The target is a bacterial protein described as a thiol:disulfide interchange protein DsbD N-terminal domain-containing protein.

Target sequence: MKKTLFLIFYLLCGGYTKADQDISFMYLQDNEIKPADEVFVMSYSEDGDVLKVNWSIEDGYYLYFDSILIKENQKIVDFDVTDGMIIDHEDEFFGETKIIRNILEISSIEEIETNLIEIAYQGCSDRGFCYPVQNKNIR

Starting binder sequence: MTERERLMAQLRHTYEQYREAMEMIEEKMAAVAAEEPASEEEREKKRKKMKGLEKQMLNQPQFHLALSAQILEKIRKL

Computed backbone of the complex, before any changes:
């Protein structure tokens, strides 16, 4: 009875993870995972009360456009895209969506006081893994 | 701050990001499951959204594990 239960547990663990471990095996064996801040390099500046946010995106990576938020005191702030190309995309994580490669610049539409400002964004590697949402406090 | 303290903070931050990501994915899965599609097009979109969320659910633990192992190795080499 106990030996049979351990065998079933062992088989379930081994069988369960085989296909889903392919991404993890590849990155653990082949390549170092770069920190998000290395591949999605965010910077910001203020022109008067208008906030501008820039990303430099490493080749082979992309950001999800719909993941990009500016929050002031936990309230979403509308923005315009002032540089960058929004591209139609489909992947296994978000389905049909819009992405950005290389660069993105956005500018707040409304004036911003700079206390309690948070920027959110999420991106993935072309190698088939996605970073968690990045949240940056800029004050 | 020492390099060890910096790496330990990164490790804690990575865990908090992972925890938040899993909560968000679970909330989105519940919201998508509650959708009531009215057309075949909407049913297919719902199915694709759920499939994508399932992939995210599998991706985040393995990403967190791999990144945490890299940080721990850097700490070990100090």
């Amino acid at each position: 009875m106990k030996k049979t239960l351990f065998l079933i547990f062992y088989l379930l663990c081994g069988g369960y993870t085989k296909a889903d471990q392919d991404i993890s095996f590849m990155y653990l064996q082949d390549n170092e995972i770069k920190p998000a801040d290395e591949v999605f390099v965010m910077s910001y500046s203020e022109d008067g009360d208008v906030l501008k946010v820039n990303w430099s995106i490493e080749d082979g990576y992309y950001l999800y456009f719909d993941s990009i938020l500016i929050k002031e005191n936990q309230k979403i702030v509308d923005f315009d895209v002032t540089d960058g190309m929004i591209i139609d995309h489909e992947d296994e994580f978000f389905g049909e969506t819009k992405i950005i490669r290389n660069i993105l610049e956005i500018s707040s539409i409304e004036e911003i006081e700079t206390n309690l400002i948070e920027i959110a964004y999420q991106g993935c590697s072309d190698r088939g893994f996605c970073y968690p949402v990045q949240n940056k406090n800029i004050r | 701050m020492t390099e060890r303290e910096r790496l330990m903070a990164q490790l804690r931050h990575t865990y908090e990001q992972y925890r938040e990501a899993m909560e968000m994915i679970e909330e989105k899965m519940a919201a998508v499951a509650a959708e009531e599609p009215a057309s075949e097009e909407e049913r297919e979109k719902k199915r694709k959204k759920m499939k994508g969320l399932e992939k995210q659910m599998l991706n985040q633990p393995q990403f967190h594990l791999a990144l945490s192992a890299q940080i721990l190795e850097k700490i070990r080499k100090l």

All structures and binding effects described here are predicted by computation, and none is measured in a laboratory.

## Trial 1: Leu67

What is the expected binding outcome of L67E, relative to the current lead, here the starting minibinder?

Prediction: Probably greatly diminished binding. Leu67, on the binder's second helix, only grazes the target's Ile33, yet with glutamate the model cannot place the binder reliably. A charge may be poorly tolerated beside that hydrophobic side chain. The substitution is dropped.

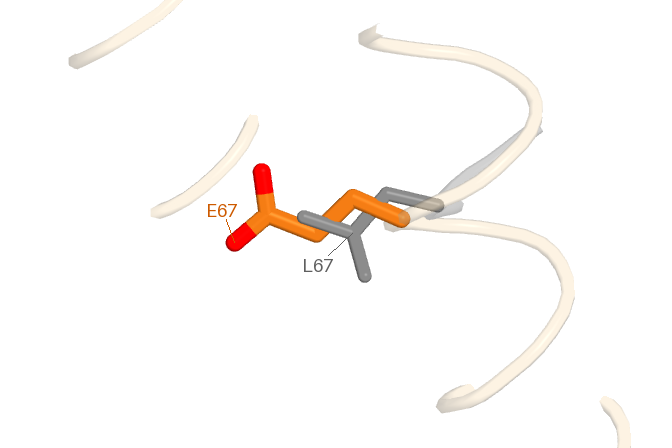
L67E overlaid on the earlier design's pose, with the old side chain gray and the new one orange; target residues, blue in these close-ups, are too distant to appear here. Dashes in these pictures mark polar contacts in a single prediction; the text goes by what most predictions agree on, which may be fewer bonds.

## Trial 2: Lys48

Should K48R be considered a predicted gain-of-binding variant?

Prediction: No, it loses binding by a wide margin. Lys48, on the binder's second helix, has no consistent contact with the target, and arginine preserves its positive charge. Even so, the variant has no dependable binding position, which the contacts do not explain. Lysine stays.

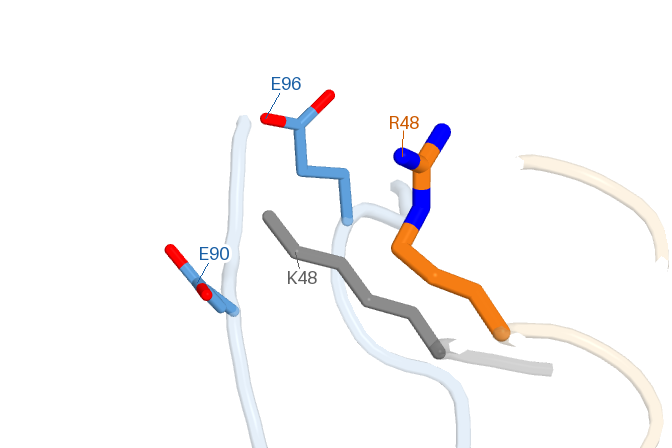
K48R with the target's Glu90 and Glu96.

## Trial 3: Ala21

Would the A21V variant be expected to bind the target more weakly than the current lead, or more strongly?

Prediction: Much more weakly, most likely. Ala21, on the binder's first helix, lightly touches the target's Pro132. With valine, the arrangement of the complex becomes uncertain, suggesting that there is little room here for a larger side chain. Alanine is retained.

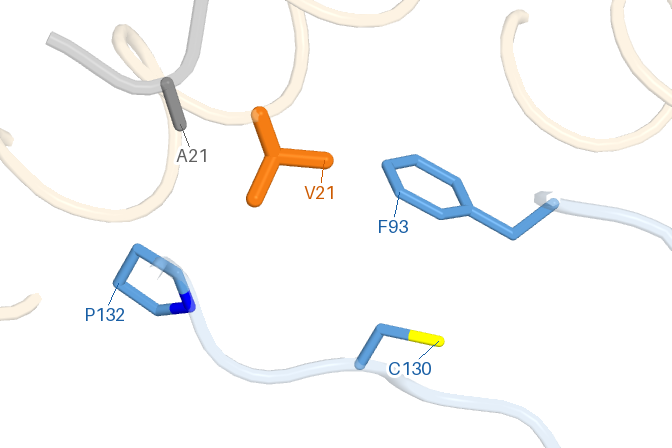
A21V with the target's Phe93, Cys130 and Pro132.

## Trial 4: Lys55

What is the expected binding outcome of K55L?

Prediction: Probably unchanged binding. Lys55, on the binder's second helix, rests against the target's Glu92 and Phe93, and leucine does the same. The useful part of the lysine therefore seems to be its hydrocarbon stem, with the charge adding little despite the nearby glutamate. The current lead stands.

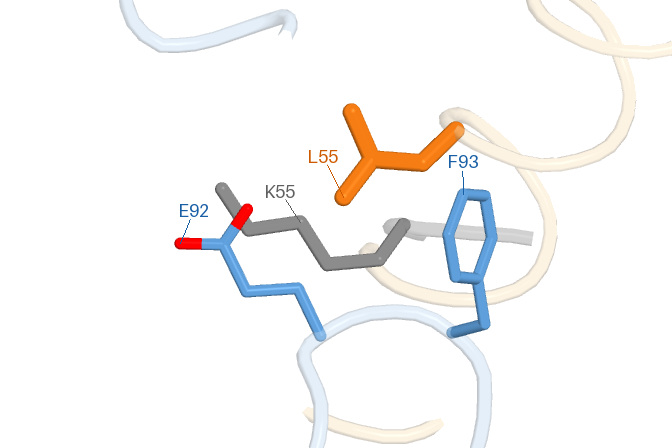
K55L with the target's Glu92 and Phe93.

## Trial 5: Gln56

Should Q56L be considered a predicted gain-of-binding variant?

Prediction: No, it loses binding. Gln56, on the binder's second helix, lies against the target's Phe93 and Phe94 and hydrogen-bonds to the Phe93 backbone. Leucine might suit the aromatic rings, but its side chain cannot form that bond, a plausible reason why no reliable complex emerges. It is not adopted.

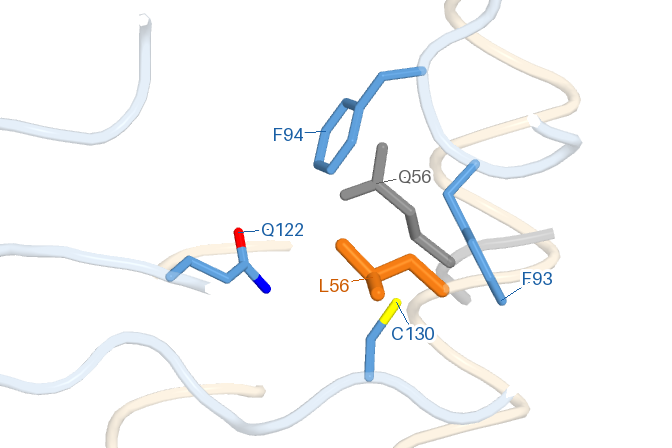
Q56L with the target's Phe93, Phe94, Gln122 and Cys130.

## Trial 6: Gln17

Would the Q17V variant be expected to bind more weakly than the current lead, or more strongly?

Prediction: Far more weakly, most likely. From the binder's first helix, Gln17 leans on the target's Pro132 and hydrogen-bonds to Gln134. Valine is shorter and nonpolar, and it leaves the binder's placement in doubt, perhaps because the link to Gln134 cannot form. Glutamine stays.

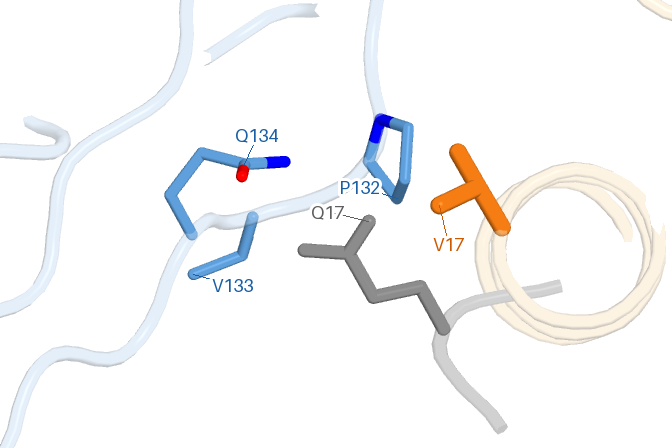
Q17V with the target's Pro132, Val133 and Gln134.

## Trial 7: Asn59

What is the expected binding outcome of N59I?

Prediction: Probably sharply diminished binding. Asn59, on the binder's second helix, touches the target's Phe93 and hydrogen-bonds to the backbone of Cys130. With isoleucine the model finds no convincing way to dock. A hydrophobic side chain here likely covers a polar backbone group without offering it a partner. The substitution is discarded.

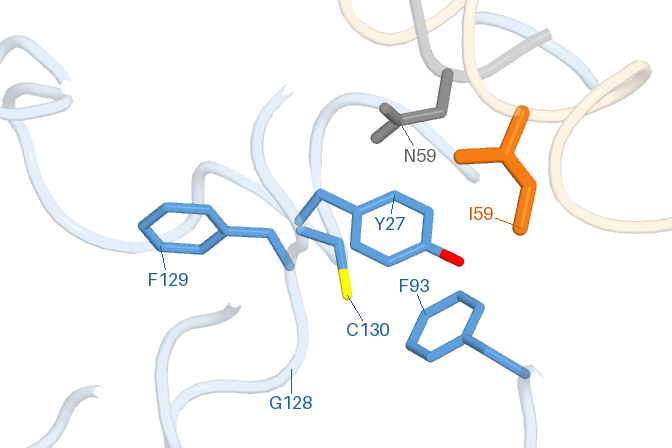
N59I with the target's Tyr27, Phe93, Gly128, Phe129 and Cys130.

## Trial 8: Gln17

Should Q17M be considered a predicted gain-of-binding variant?

Prediction: No, it suffers a large loss. Methionine has roughly the reach of the binder's glutamine and could in principle still meet the target's Pro132, but it lacks the amide that bonds to Gln134. The complex is again unresolved, suggesting that length alone is insufficient. The current lead is unchanged.

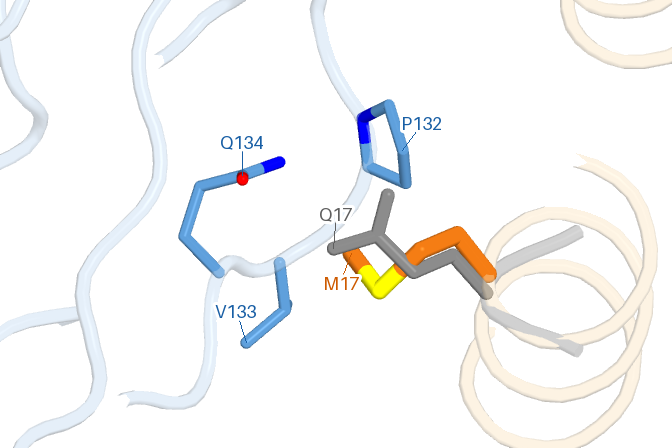
Q17M overlaid on the earlier design's pose, with the target's Pro132, Val133 and Gln134.

## Trial 9: Gln70

Would the Q70E variant be expected to bind more weakly than the current lead, or more strongly?

Prediction: Much more weakly, most likely. Gln70, on the binder's second helix, lies along the target's Glu32 and Ile33 and hydrogen-bonds to the Ile33 backbone. Glutamate has nearly the same shape, but is negatively charged and cannot donate a hydrogen bond. No trustworthy pose results, so the neutral amide appears to matter, and it is kept.

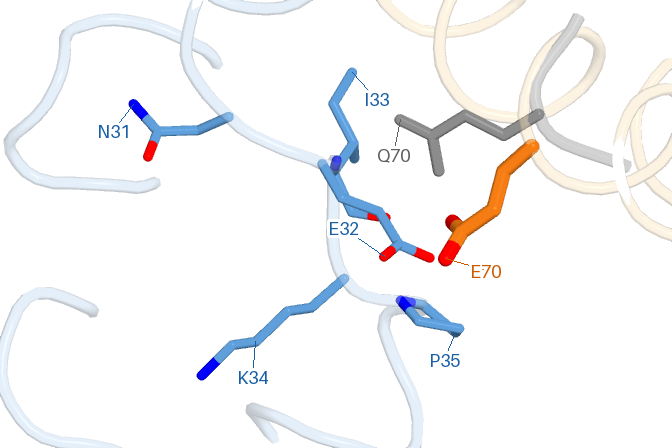
Q70E overlaid on the earlier design's pose, with the target's Asn31, Glu32, Ile33, Lys34 and Pro35.

## Trial 10: Gln17

What is the expected binding outcome of Q17T?

Prediction: Probably greatly diminished binding. Threonine can form hydrogen bonds, but may be too short to reach the target's Gln134, and the binder has no settled position. Together with valine and methionine, this suggests that the binder's Gln17 supplies both reach and a polar tip. It remains in place.

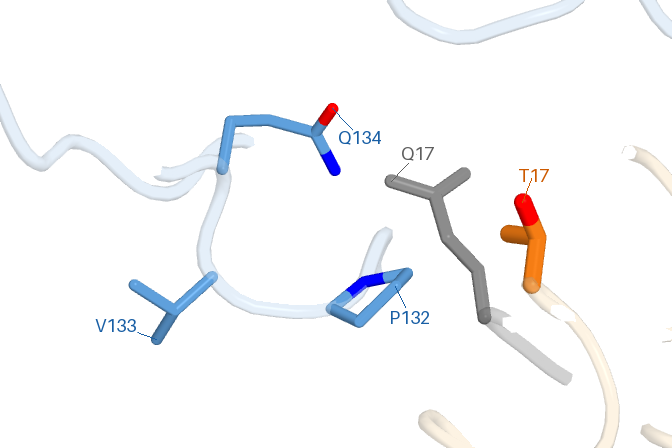
Q17T with the target's Pro132, Val133 and Gln134.

## Trial 11: Ala66

Should A66V be considered a predicted gain-of-binding variant?

Prediction: Yes, it gains binding. Ala66, on the binder's second helix, only brushes the target's Leu28 and Ile33, whereas valine nestles against both. Its extra methyl groups probably fill spare room beside these hydrophobic residues. The A66V design becomes the current lead.

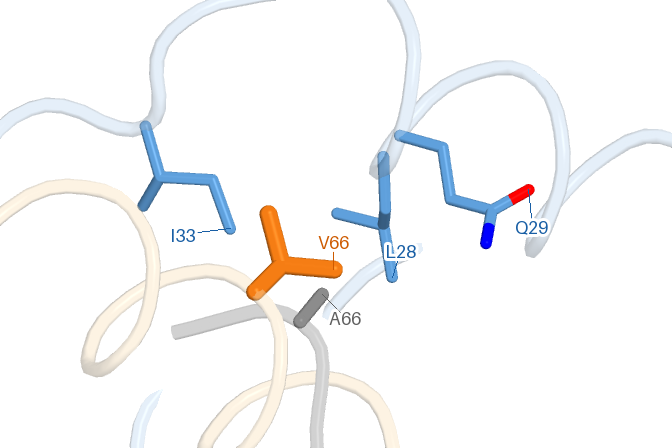
A66V with the target's Leu28, Gln29 and Ile33.

## Trial 12: Gln70

Would the Q70R variant be expected to bind more weakly than the current lead, or more strongly?

Prediction: Far more weakly, most likely. Arginine could in principle pair with the target's Glu32, but the model cannot seat this variant with any certainty. Since either charge fares badly, the binder's Gln70 probably has a size and bonding geometry particularly suited to the target's Ile33 backbone. Arginine is rejected.

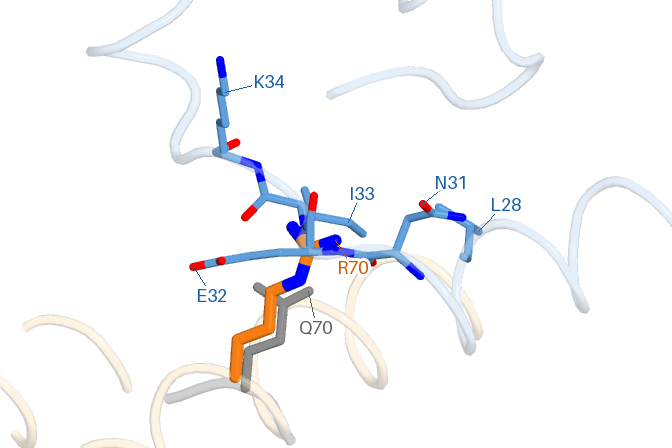
Q70R overlaid on the earlier design's pose, with the target's Leu28, Asn31, Glu32, Ile33 and Lys34.

## Trial 13: Gly52

What is the expected binding outcome of G52N?

Prediction: Probably greatly improved binding. Gly52, on the binder's second helix, has no side chain and scarcely meets the target's Glu92 and Phe93. Asparagine hydrogen-bonds to the backbone of Glu92 and Gly95 and settles against Phe93 and Phe94. A small amide seems well matched to this loop's exposed backbone, apparently outweighing the loss of contact between the binder's Val66 and the target's Leu28. G52N joins A66V in the current lead.

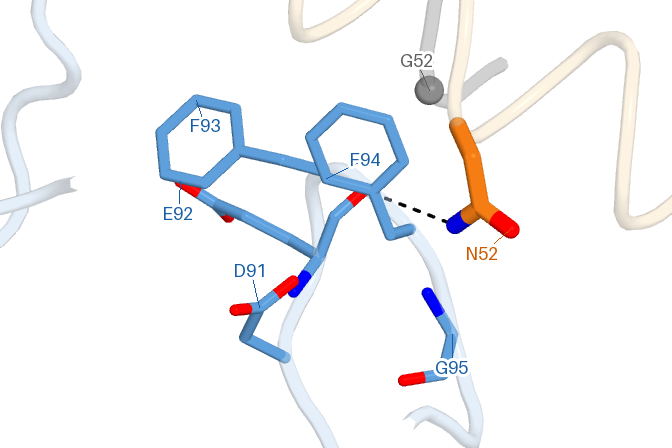
G52N with the target's Asp91, Glu92, Phe93, Phe94 and Gly95.

## Trial 14: Gln56

Should Q56Y be considered a predicted gain-of-binding variant?

Prediction: No, it loses binding heavily. Tyrosine keeps contact with the target's Phe93 and Phe94, reaches Cys130 and hydrogen-bonds to Gln122, but gives up the bond to the Phe93 backbone.

Its neighbours also adjust. The binder's Leu53 meets the target's Phe94 as Asn52 loses it. The binder's Asn59 touches Phe129 and bonds to the Gly128 backbone but no longer rests against Cys130, while the binder's Gln60 leaves Pro132. As with leucine, the missing Phe93 backbone bond is a plausible cause, and the new contacts do not appear to compensate. Glutamine stays.

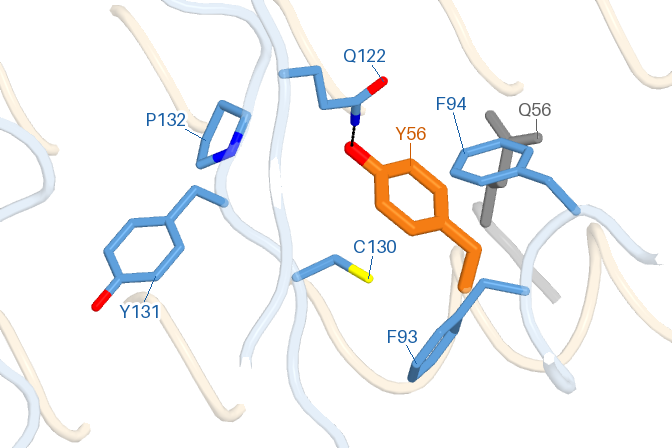
Q56Y with the target's Phe93, Phe94, Gln122, Cys130, Tyr131 and Pro132.

## Trial 15: Ala21

Would the A21M variant be expected to bind more weakly than the current lead, or more strongly?

Prediction: Much more weakly, most likely. The binder's Ala21 now sits snugly against the target's Pro132, and methionine leaves the docking uncertain. Both this flexible side chain and the branched valine fare badly, which points to a shortage of space. Alanine is retained.

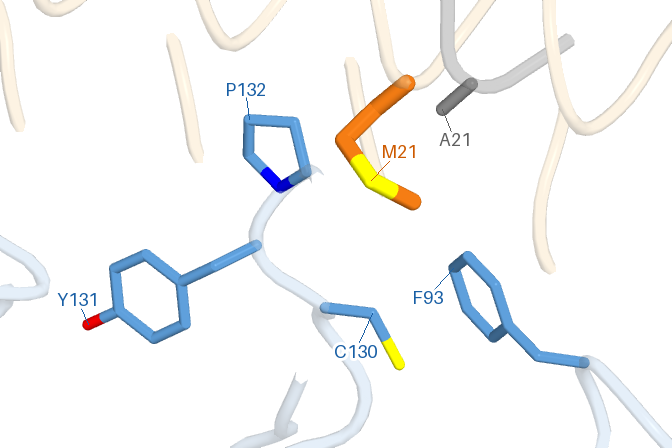
A21M with the target's Phe93, Cys130, Tyr131 and Pro132.

## Trial 16: Ala69

What is the expected binding outcome of A69G?

Prediction: Probably unchanged binding. Neither alanine nor glycine at this position on the binder's second helix makes lasting contact with the target. Glycine generally makes helices less stable, but no clear cost shows here. The current lead stands.

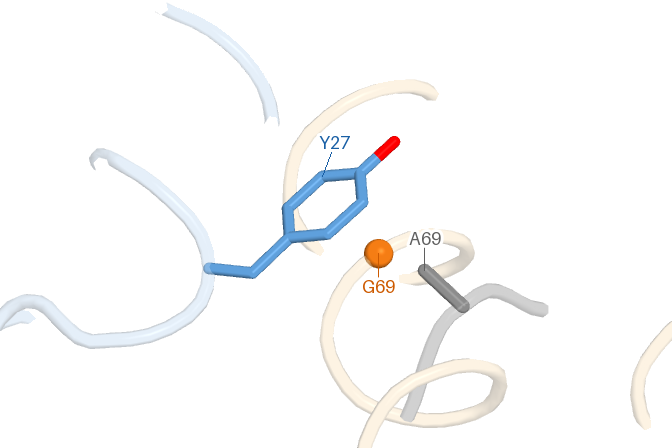
A69G with the target's Tyr27.

## Trial 17: Asn59

Should N59M be considered a predicted gain-of-binding variant?

Prediction: No, it suffers a large loss. The binder's Asn59 lies against the target's Phe93 and Cys130 and bonds to the Cys130 backbone. Methionine, like isoleucine, yields no credible complex. The two differ in shape but both lack an amide, supporting the idea that the hydrogen bond matters. Asparagine stays.

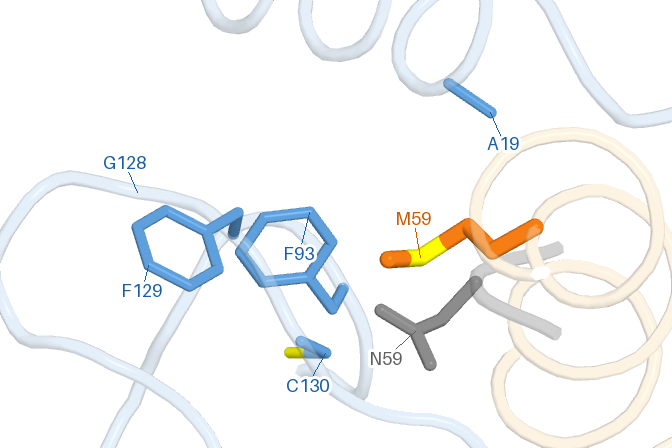
N59M with the target's Ala19, Phe93, Gly128, Phe129 and Cys130.

## Trial 18: Pro61

Would the P61D variant be expected to bind more weakly than the current lead, or more strongly?

Prediction: More strongly, most likely. Neither residue at this position on the binder's second helix consistently touches the target. Elsewhere, the binder's Val66 regains the target's Leu28, while Met24 on the first helix loses the target's Val133. Proline tends to bend a helix, so replacing it may let this one sit better, though the contacts do not establish that. P61D is carried forward with A66V and G52N.

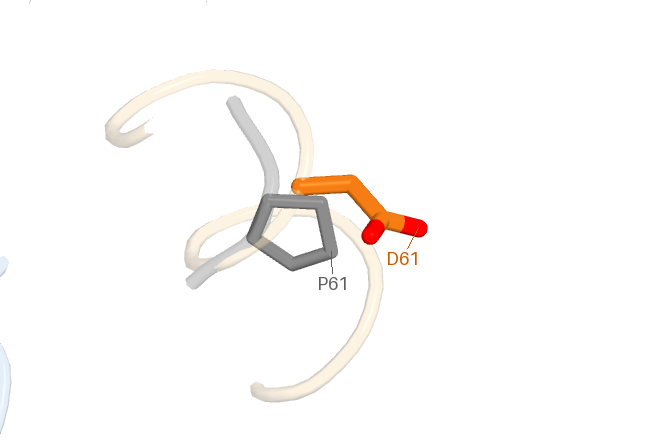
P61D, with no target residue near enough to be drawn.

## Trial 19: Gln10

What is the expected binding outcome of Q10E?

Prediction: Probably unchanged binding. Gln10, on the binder's first helix, has no steady partner on the target, and glutamate just skims the target's Pro35. The binder shifts position and its Val66 loses the target's Leu28, with no clear net effect. The substitution is not kept.

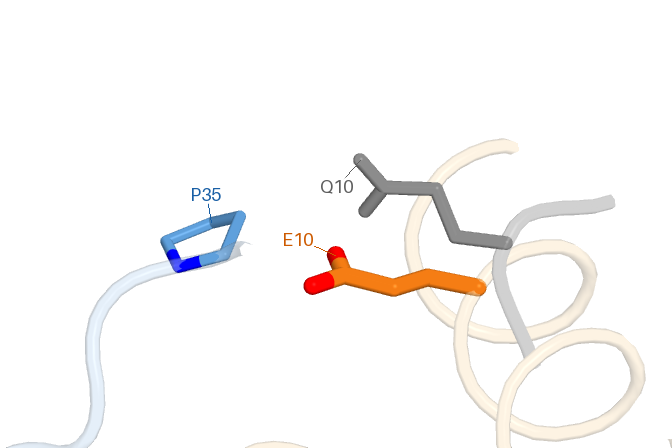
Q10E with the target's Pro35.

## The resulting design

The best design overall carries G52N, P61D and A66V. It is predicted to bind far better than the starting binder, and its interface is modelled with confidence.

Final binder sequence: MTERERLMAQLRHTYEQYREAMEMIEEKMAAVAAEEPASEEEREKKRKKMKNLEKQMLNQDQFHLVLSAQILEKIRKL

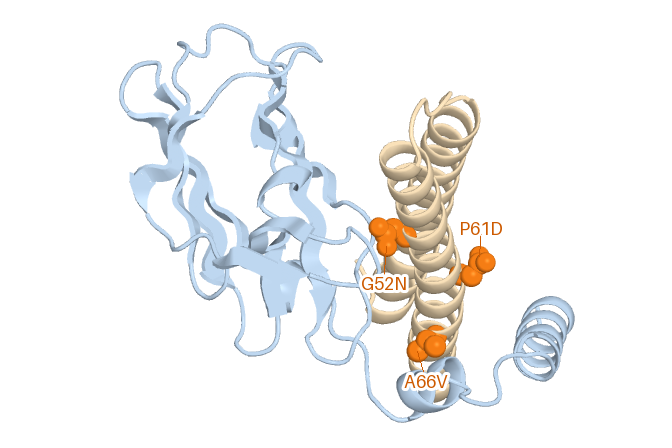
The whole final complex, with the target pale blue, the binder pale orange and the side chains that differ from the start shown as orange spheres.

## What this target wants from a binder

The predictions favor neutral amide side chains that hydrogen-bond to the backbone of the target's loops. On the binder's second helix, Asn52 bonds to Glu92, Gln56 to Phe93, Asn59 to Cys130 and Gln70 to Ile33. From the first helix, Gln17 bonds to the target's Gln134.

They also favor well-fitted hydrophobic contacts. The binder's Val66 meets the target's Leu28 and Ile33, and Leu67 adjoins Ile33. Lysine or leucine serves at binder position 55, against the target's Glu92 and Phe93. Other binder residues contribute in the model but are untested by substitution: Phe63 lies against Ile33, Phe129, Tyr131 and Pro132, Gln60 touches Pro132, and Lys74 forms a salt bridge with Glu32. Away from the contact surface, aspartate is preferred to proline at binder position 61.

The predictions argue against hydrophobic or aromatic replacements for the binder's Gln17, Gln56 and Asn59, a shorter polar residue at 17, a charge at 70, glutamate at 67 and, for unexplained reasons, arginine at 48. They favor added bulk only where there appears to be room: at binder positions 52 and 66, but not at 21, where alanine already meets the target's Pro132.